Q: A lone tyrosine sits among the charged and greasy side chains of this site. What protein is it part of?

A: The bacterial enzyme KdsC, or 3-deoxy-D-manno-octulosonate 8-phosphate phosphatase. Every structure and binding effect discussed here is computed, and none is measured.

Q: Here is the target: MLQRAAGVRMLALDVDGILTDGRIYYDSAGGESKAFNIRDGYGMKAVQRCGIQLALITGRESAMVGRRAAEIGIEHVYQGRDDKLNAYMELLAQTGLEDAAVCYAGDDWLDLPVLQRVGLAVTVPEAGPQVRERVHWVTRHAGGAGAVREICDLLLEAQGHLPKLLEGILGS

And the starting binder, of 68 residues: GASGRAERRRLAEALLARLRRLVRRHDGDEEAAYREARRTPSYRRFMRRFGDEEAVEFLLRYALWEEQ

Predicted structure:
Amino acid sequence: MLQRAAGVRMLALDVDGILTDGRIYYDSAGGESKAFNIRDGYGMKAVQRCGIQLALITGRESAMVGRRAAEIGIEHVYQGRDDKLNAYMELLAQTGLEDAAVCYAGDDWLDLPVLQRVGLAVTVPEAGPQVRERVHWVTRHAGGAGAVREICDLLLEAQGHLPKLLEGILGS
Amino acid sequence: GASGRAERRRLAEALLARLRRLVRRHDGDEEAAYREARRTPSYRRFMRRFGDEEAVEFLLRYALWEEQ
Repeated sequence: MLQRAAGVRMLALDVDGILTDGRIYYDSAGGESKAFNIRDGYGMKAVQRCGIQLALITGRESAMVGRRAAEIGIEHVYQGRDDKLNAYMELLAQTGLEDAAVCYAGDDWLDLPVLQRVGLAVTVPEAGPQVRERVHWVTRHAGGAGAVREICDLLLEAQGHLPKLLEGILGS
Repeated sequence: GASGRAERRRLAEALLARLRRLVRRHDGDEEAAYREARRTPSYRRFMRRFGDEEAVEFLLRYALWEEQ
């Protein structure tokens, strides 16, 4: 697991069930909301500072996802993409990366074509057994509850970035 | 300025030292260590001066990593 994480240059993420707990909140005025975990955001910013790119691939269209991506500075955002593999192949073409350099986190059937290709495949505990059996790692924290921060911490540790980031905090 | 950087380093190092102790006290329990840290003078001084919660979260993560 650490050996696979050491080569990662891109963290690509599903949104619902990974960055969120999979719940969608509707109101009587036709509004919709999502809840994102603030600690996941800290993790994502930290990996970006260390040169790891971020991508989101989601089957849904949501202005809230766009807003969150902008807040974090995520450059590669693929929304409305039911064919996750097709979106993933576009991501590779755009970045010049190979499968081995990608960590992907997803939690359902639509994610399997991508999970089976990447250098580090990750899911969450609430994913079905067919997904959990086909990944390299299952997080301890649930989607929306720190799973993405956990992944980010693994990448930072595996690549030896933690001491350098500390010096930035202390010396800034 | 240079005096501002020196103060940030001093306060951040004091906070990190506190976080290291709290992580050990709580056997690596992140939430418990953070909850207690927020009540300490080290945390309050750093936050009053800089208001940098992201830095605090990083320092906690670093202390947890060292404990492993």

How do they meet?

A: In the model, the binder's fourth helix runs from the target's Tyr42 and nearby arginines to a hydrophobic patch spanning Leu162 to Leu170. Its first helix also reaches that patch.

Q: The first mutant changes arginine 9 to lysine and arginine 61 to glutamine. Arg9 pairs with the target's Glu167 and touches Leu170; Arg61 pairs with Asp153, close to the positive Arg149. Should I expect a boost in binding?

A: No, a decline is predicted. Lys9 and Gln61 still touch Leu170 and Asp153, but both salt bridges vanish, which probably outweighs any relief from repulsion.

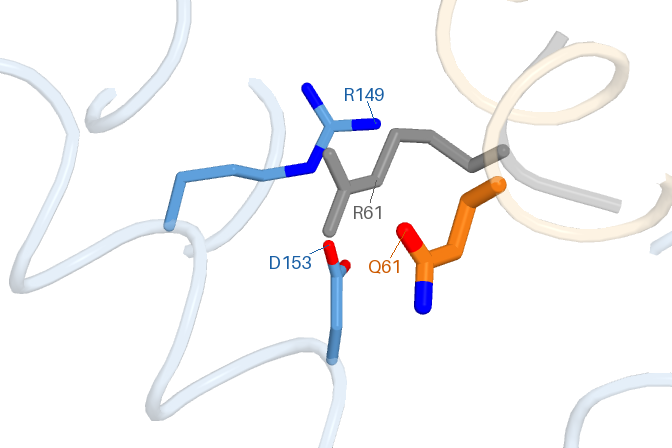
Arginine 61 to glutamine near Arg149 and Asp153, with the old side chain gray, the new one orange and target residues blue. Here and below, any dashes link polar atoms that lie close in one sampled model; the text goes by what most predictions agree on, which may be fewer bonds.

Q: Take arginine 61 to aspartate, beside that same target pair, with glutamine 68 to lysine, where Gln68 grazes Glu157. True or false: this mutant would outperform the starting design.

A: False, it is predicted to underperform. Asp61 bridges to Arg149 but sits near the negative Asp153, apparently trading one repulsion for another. Lys68 finds no lasting partner.

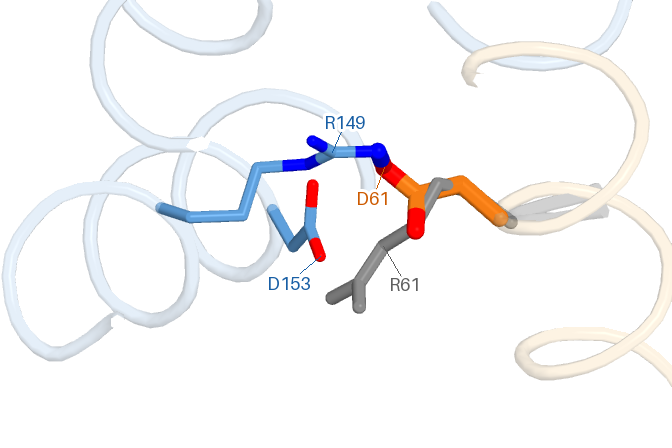
Arginine 61 to aspartate, beside the target's Arg149 and Asp153.

Q: Phe58 lies against the target's Leu162, Leu165, Leu166 and Ile169, while Glu67 has no stable contact. True or false: phenylalanine 58 to isoleucine with glutamate 67 to alanine strengthens binding.

A: True, predicted binding improves, and this becomes the best design so far. Ile58 keeps Leu165 and Ile169, and Ala67 stays clear. The binder's Glu30 gains a salt bridge to Arg39, Glu53 reaches Tyr42, and Arg9 trades Glu167 for Leu170's backbone. A smaller side chain may let the helix settle, though neither substitution is tested alone.

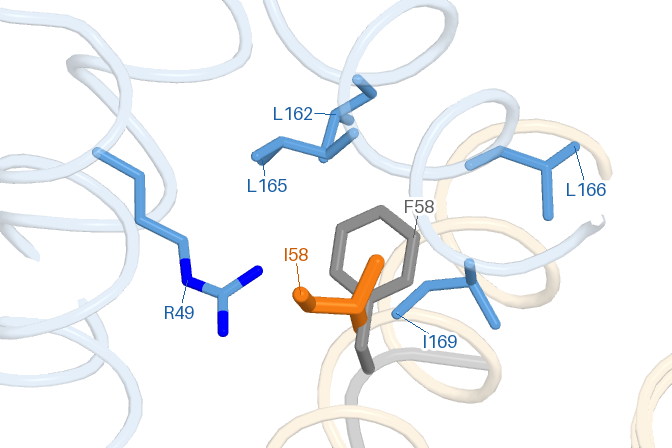
Phenylalanine 58 to isoleucine, among the target's Leu162, Leu165, Leu166 and Ile169.

Q: Building on that, should I expect a boost from leucine 16 to glutamine and leucine 59 to aspartate? The leucines rest on the target's Leu166 and Ile169, respectively.

A: No, expect a steep predicted decline, with no reliable binding arrangement. Polar groups are costly to bury against hydrocarbon, which may be the trouble.

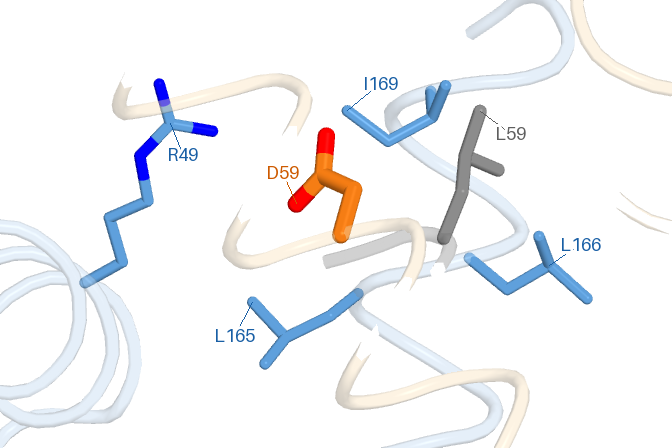
Leucine 59 to aspartate, overlaid on the earlier pose near the target's Leu165, Leu166 and Ile169.

Q: Tyr62 covers the target's Leu162, Pro163 and Leu166, and Gln68 skims Glu157. True or false: tyrosine 62 to glutamate with glutamine 68 to arginine would outperform the best design so far.

A: False, it would fall far behind in the predictions. Arg68 gains a salt bridge to Glu157, but Glu62 retains only Leu166, and the binder's Leu16 and Trp65 lose packing. A charge seems a poor replacement for a ring on this greasy surface.

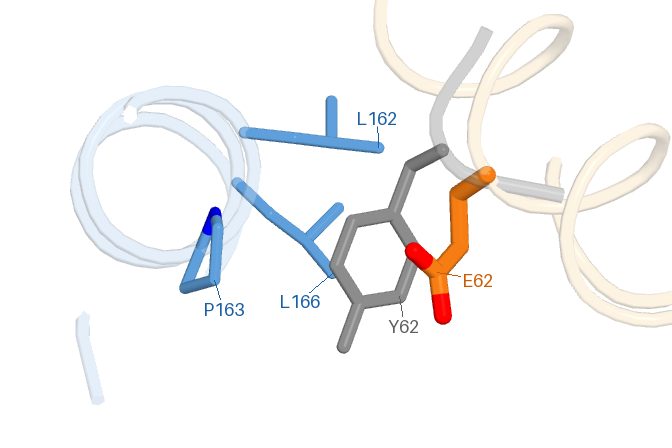
Tyrosine 62 to glutamate, by the target's Leu162, Pro163 and Leu166.

Q: Glu54 bridges to the target's Lys45 and Arg49, Glu57 bridges to Arg39 and Arg149, and both touch Tyr42. True or false: glutamate 54 to lysine with glutamate 57 to valine strengthens binding.

A: False; predicted binding gets much weaker, and the model cannot place the binder with confidence. Removing both acids and pointing a lysine at positive residues is the likely cause.

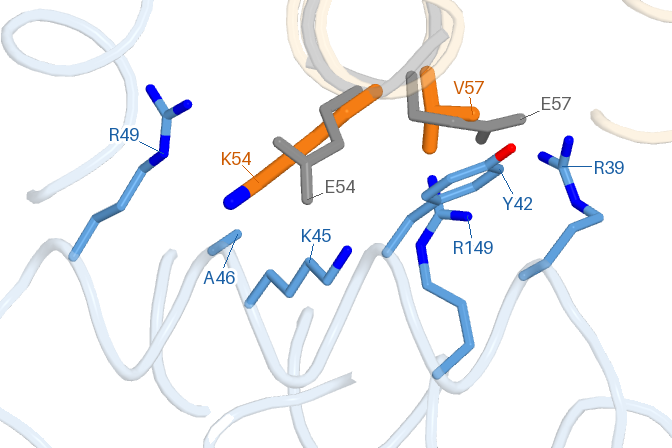
Glutamate 54 to lysine and glutamate 57 to valine, overlaid on the earlier pose by the target's Arg39, Tyr42, Lys45, Arg49 and Arg149.

Q: Should I expect a boost from glutamate 54 to aspartate with arginine 61 to histidine? Glu54 pairs with the target's Lys45 and Arg49; Arg61 touches Leu162 and pairs with Asp153, near Arg149.

A: Yes, the predictions show a boost, making this the best design so far. Asp54 preserves the salt bridges. His61 hydrogen-bonds to Asp153 and Glu157 and nestles against Leu156 and Leu162, while the binder's Glu57 adds a backbone hydrogen bond with Arg149. Largely neutral histidine plausibly satisfies the acids without repelling Arg149, though Asp54 may share the credit.

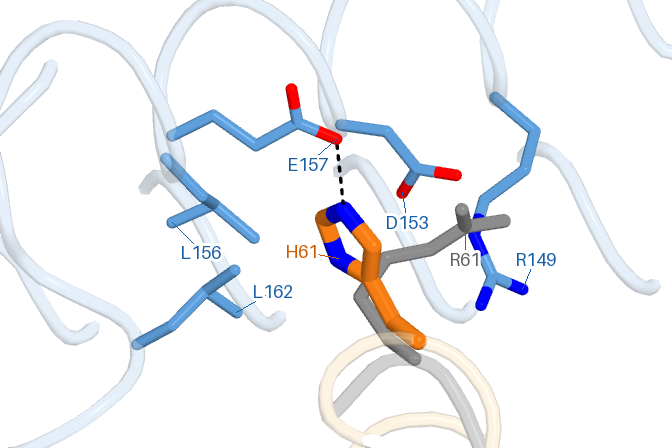
Arginine 61 to histidine, among the target's Arg149, Asp153, Leu156, Glu157 and Leu162.

Q: Arg5 brushes the target's Leu170 and Gly171; Glu30 pairs with Arg39, near the negative Asp153. True or false: arginine 5 to tyrosine with glutamate 30 to threonine would outperform that new best.

A: False, it is expected to underperform. Tyr5 makes no lasting contact and Thr30 hardly reaches Arg39, so the missing salt bridge is a reasonable suspect.

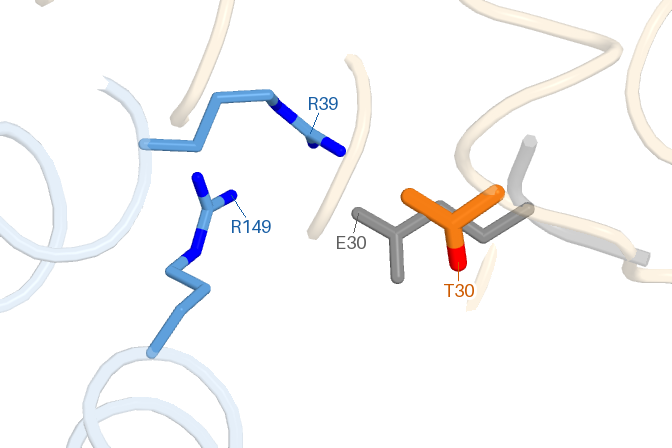
Glutamate 30 to threonine, near the target's Arg39 and Arg149.

Q: Ala12 just touches the target's Ile169 and Leu170, and Glu53 leans on Tyr42. True or false: alanine 12 to glutamine with glutamate 53 to lysine strengthens binding.

A: False; computed binding weakens sharply, leaving no trustworthy placement. Glutamine may crowd a tight spot, or lysine may be repelled by the positive residues around Tyr42.

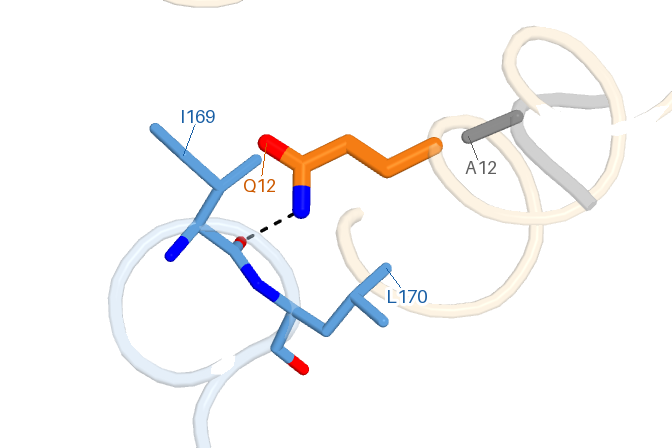
Alanine 12 to glutamine, beside the target's Ile169 and Leu170.

Q: Should I expect a boost from arginine 9 to lysine with aspartate 54 to asparagine? Arg9 hydrogen-bonds to the target's Leu170 backbone, and Asp54 pairs with Lys45 and Arg49.

A: No, expect a decline in modelled binding. Lys9 touches Leu170 without the hydrogen bond, and Asn54 keeps only Tyr42. Asparagine is shaped like aspartate, which suggests that charge matters there, although Lys9 clouds the comparison.

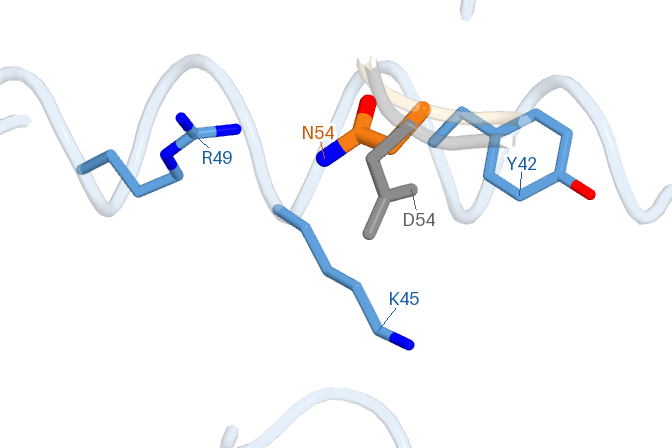
Aspartate 54 to asparagine, by the target's Tyr42, Lys45 and Arg49.

Q: Now arginine 9 to histidine, at the target's Leu170, and glutamate 57 to lysine, where the acid bridges Arg39 and Arg149. True or false: this would outperform the best design so far.

A: False, it is predicted to do far worse. His9 keeps Arg9's contacts, but Lys57 loses both arginines and touches only Tyr42, which the binder's Glu53 and Asp54 leave. That points to the charge reversal.

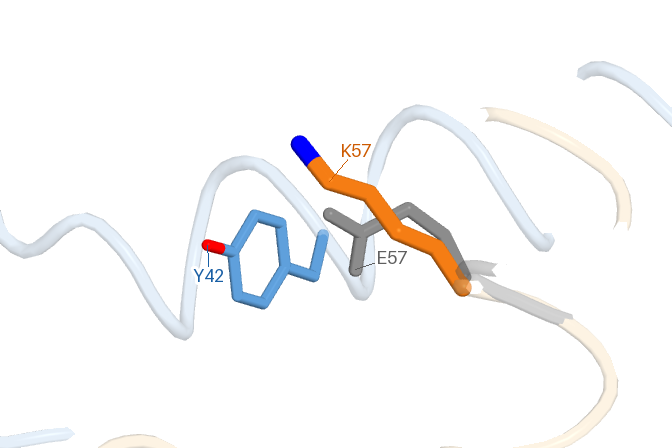
Glutamate 57 to lysine beside the target's Tyr42, with the old binder overlaid on the new pose.

Q: Arg8 hydrogen-bonds to the target's Ile169 backbone, and Leu16 meets Leu166. True or false: arginine 8 to leucine with leucine 16 to phenylalanine strengthens binding.

A: False; predicted binding gets much weaker, with no dependable docking. Leucine's side chain cannot donate that hydrogen bond, and phenylalanine may fit poorly despite being hydrophobic.

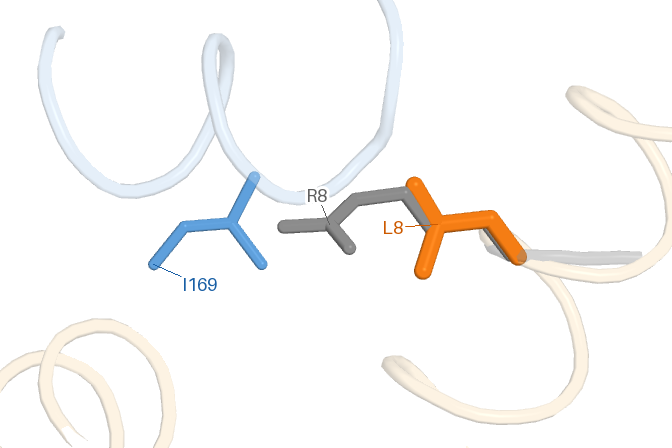
Arginine 8 to leucine, overlaid on the earlier pose near the target's Ile169.

Q: Should I expect a boost from histidine 61 to arginine with tyrosine 62 to glutamine? His61 bonds to the target's Asp153 and Glu157, while Tyr62 covers Leu162 and Leu166.

A: No, a large decline is predicted. Arg61 pairs with Asp153 but loses Glu157 and again crowds Arg149. Gln62 still reaches both leucines, though presumably it shields them less well than a ring.

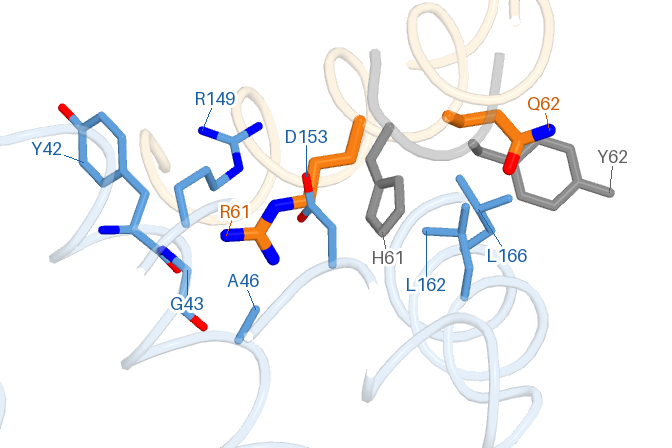
Histidine 61 to arginine and tyrosine 62 to glutamine, near the target's Arg149, Asp153, Leu162 and Leu166.

Q: Ala12 grazes the target's Ile169 and Leu170, and Leu59 presses on Ile169. True or false: alanine 12 to arginine with leucine 59 to methionine would outperform the best design so far.

A: False, it would trail badly in the predictions, and its position is uncertain. Methionine is the milder substitution, so I suspect a lack of room at 12, as with glutamine.

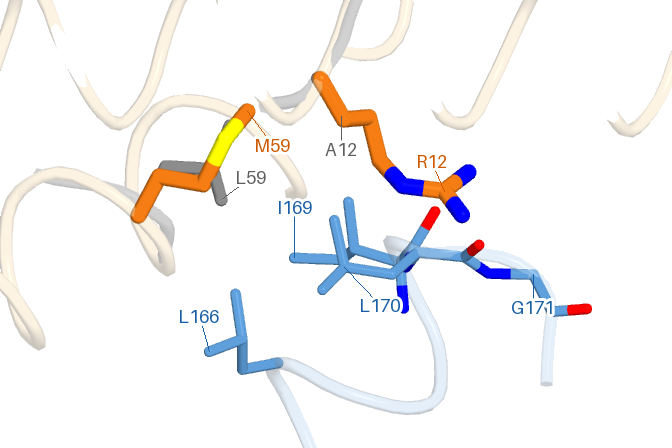
Alanine 12 to arginine and leucine 59 to methionine, overlaid on the earlier pose by the target's Leu166, Ile169 and Leu170.

Q: True or false: leucine 59 to aspartate, at the target's Ile169, with histidine 61 to phenylalanine, at Asp153 and Glu157, strengthens binding.

A: False; expected binding drops steeply, and no convincing complex emerges. Aspartate again brings charge to a hydrophobic contact, and phenylalanine cannot make histidine's hydrogen bonds. Either could be responsible.

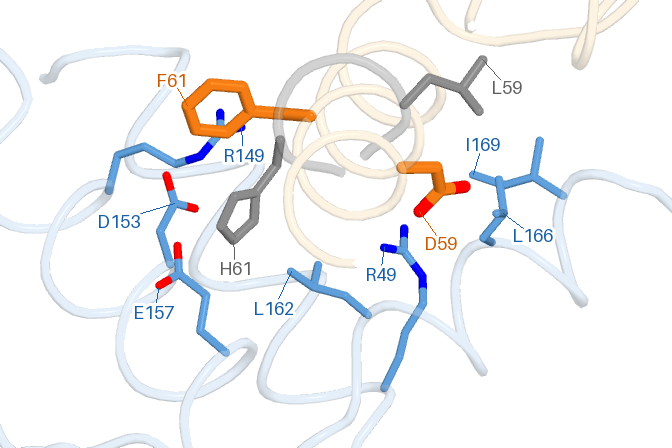
Leucine 59 to aspartate and histidine 61 to phenylalanine, overlaid on the earlier pose near the target's Asp153, Glu157 and Ile169.

Q: Tyr62 lies over the target's Leu162 and Leu166, and Trp65 over Glu157, Leu162 and Pro163. Should I expect a boost from tyrosine 62 to methionine with tryptophan 65 to valine?

A: No, expect a large predicted decline and no well-defined placement. Both replacements are hydrophobic, so the patch may need the breadth of aromatic rings.

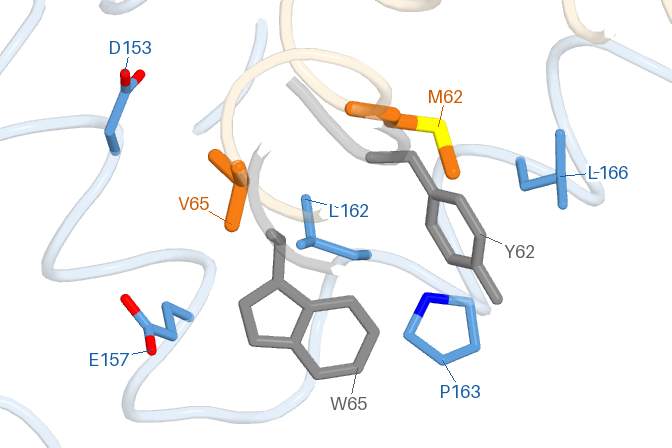
Tyrosine 62 to methionine and tryptophan 65 to valine, by the target's Glu157, Leu162, Pro163 and Leu166.

Q: Consider glutamate 30 to glutamine, where the acid pairs with the target's Arg39, and tyrosine 62 to methionine, over Leu162 and Leu166. True or false: this would outperform the best design so far.

A: False, it is predicted to underperform heavily, again without a reliable arrangement. Gln30 cannot form a salt bridge, and keeping Trp65 does not rescue this Met62 mutant. Their separate effects remain unknown.

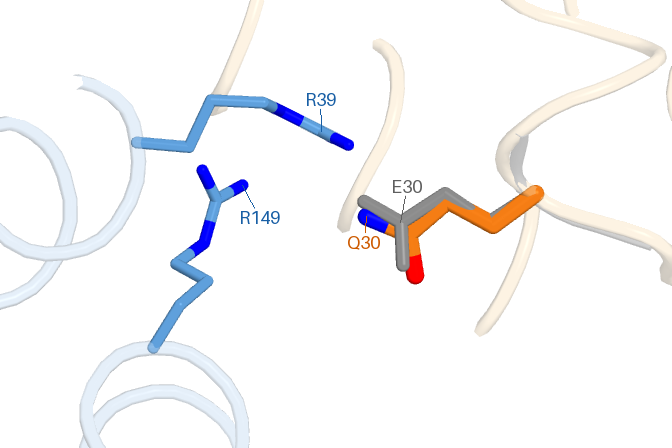
Glutamate 30 to glutamine, overlaid on the earlier pose near the target's Arg39 and Arg149.

Q: Which design comes out best overall?

A: The one carrying glutamate 54 to aspartate, phenylalanine 58 to isoleucine, arginine 61 to histidine and glutamate 67 to alanine. It is predicted to bind far better than the start, with a confidently modelled interface.

Its sequence is: GASGRAERRRLAEALLARLRRLVRRHDGDEEAAYREARRTPSYRRFMRRFGDEDAVEILLHYALWEAQ

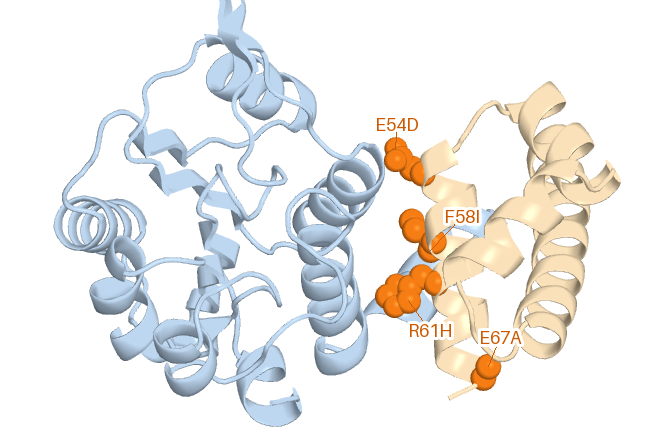
The final complex, with the target pale blue, the binder pale orange and side chains that differ from the start as orange spheres.

Q: So what does this target want from a binder?

A: The predictions favor acids at binder positions 30, 54 and 57, facing the target's Arg39, Lys45, Arg49 and Arg149, and histidine at 61, bonding to Asp153 and Glu157. For the hydrophobic patch they favor Leu16, Ile58 and Leu59, with aromatic Tyr62 and Trp65, while Arg8 and Arg9 hold the backbone at its edge.

Because the substitutions come in pairs, each preference is an inference. The predictions argue against neutralizing or reversing those acids, placing a charge at 61, enlarging Ala12, or putting polar side chains on the hydrophobic patch.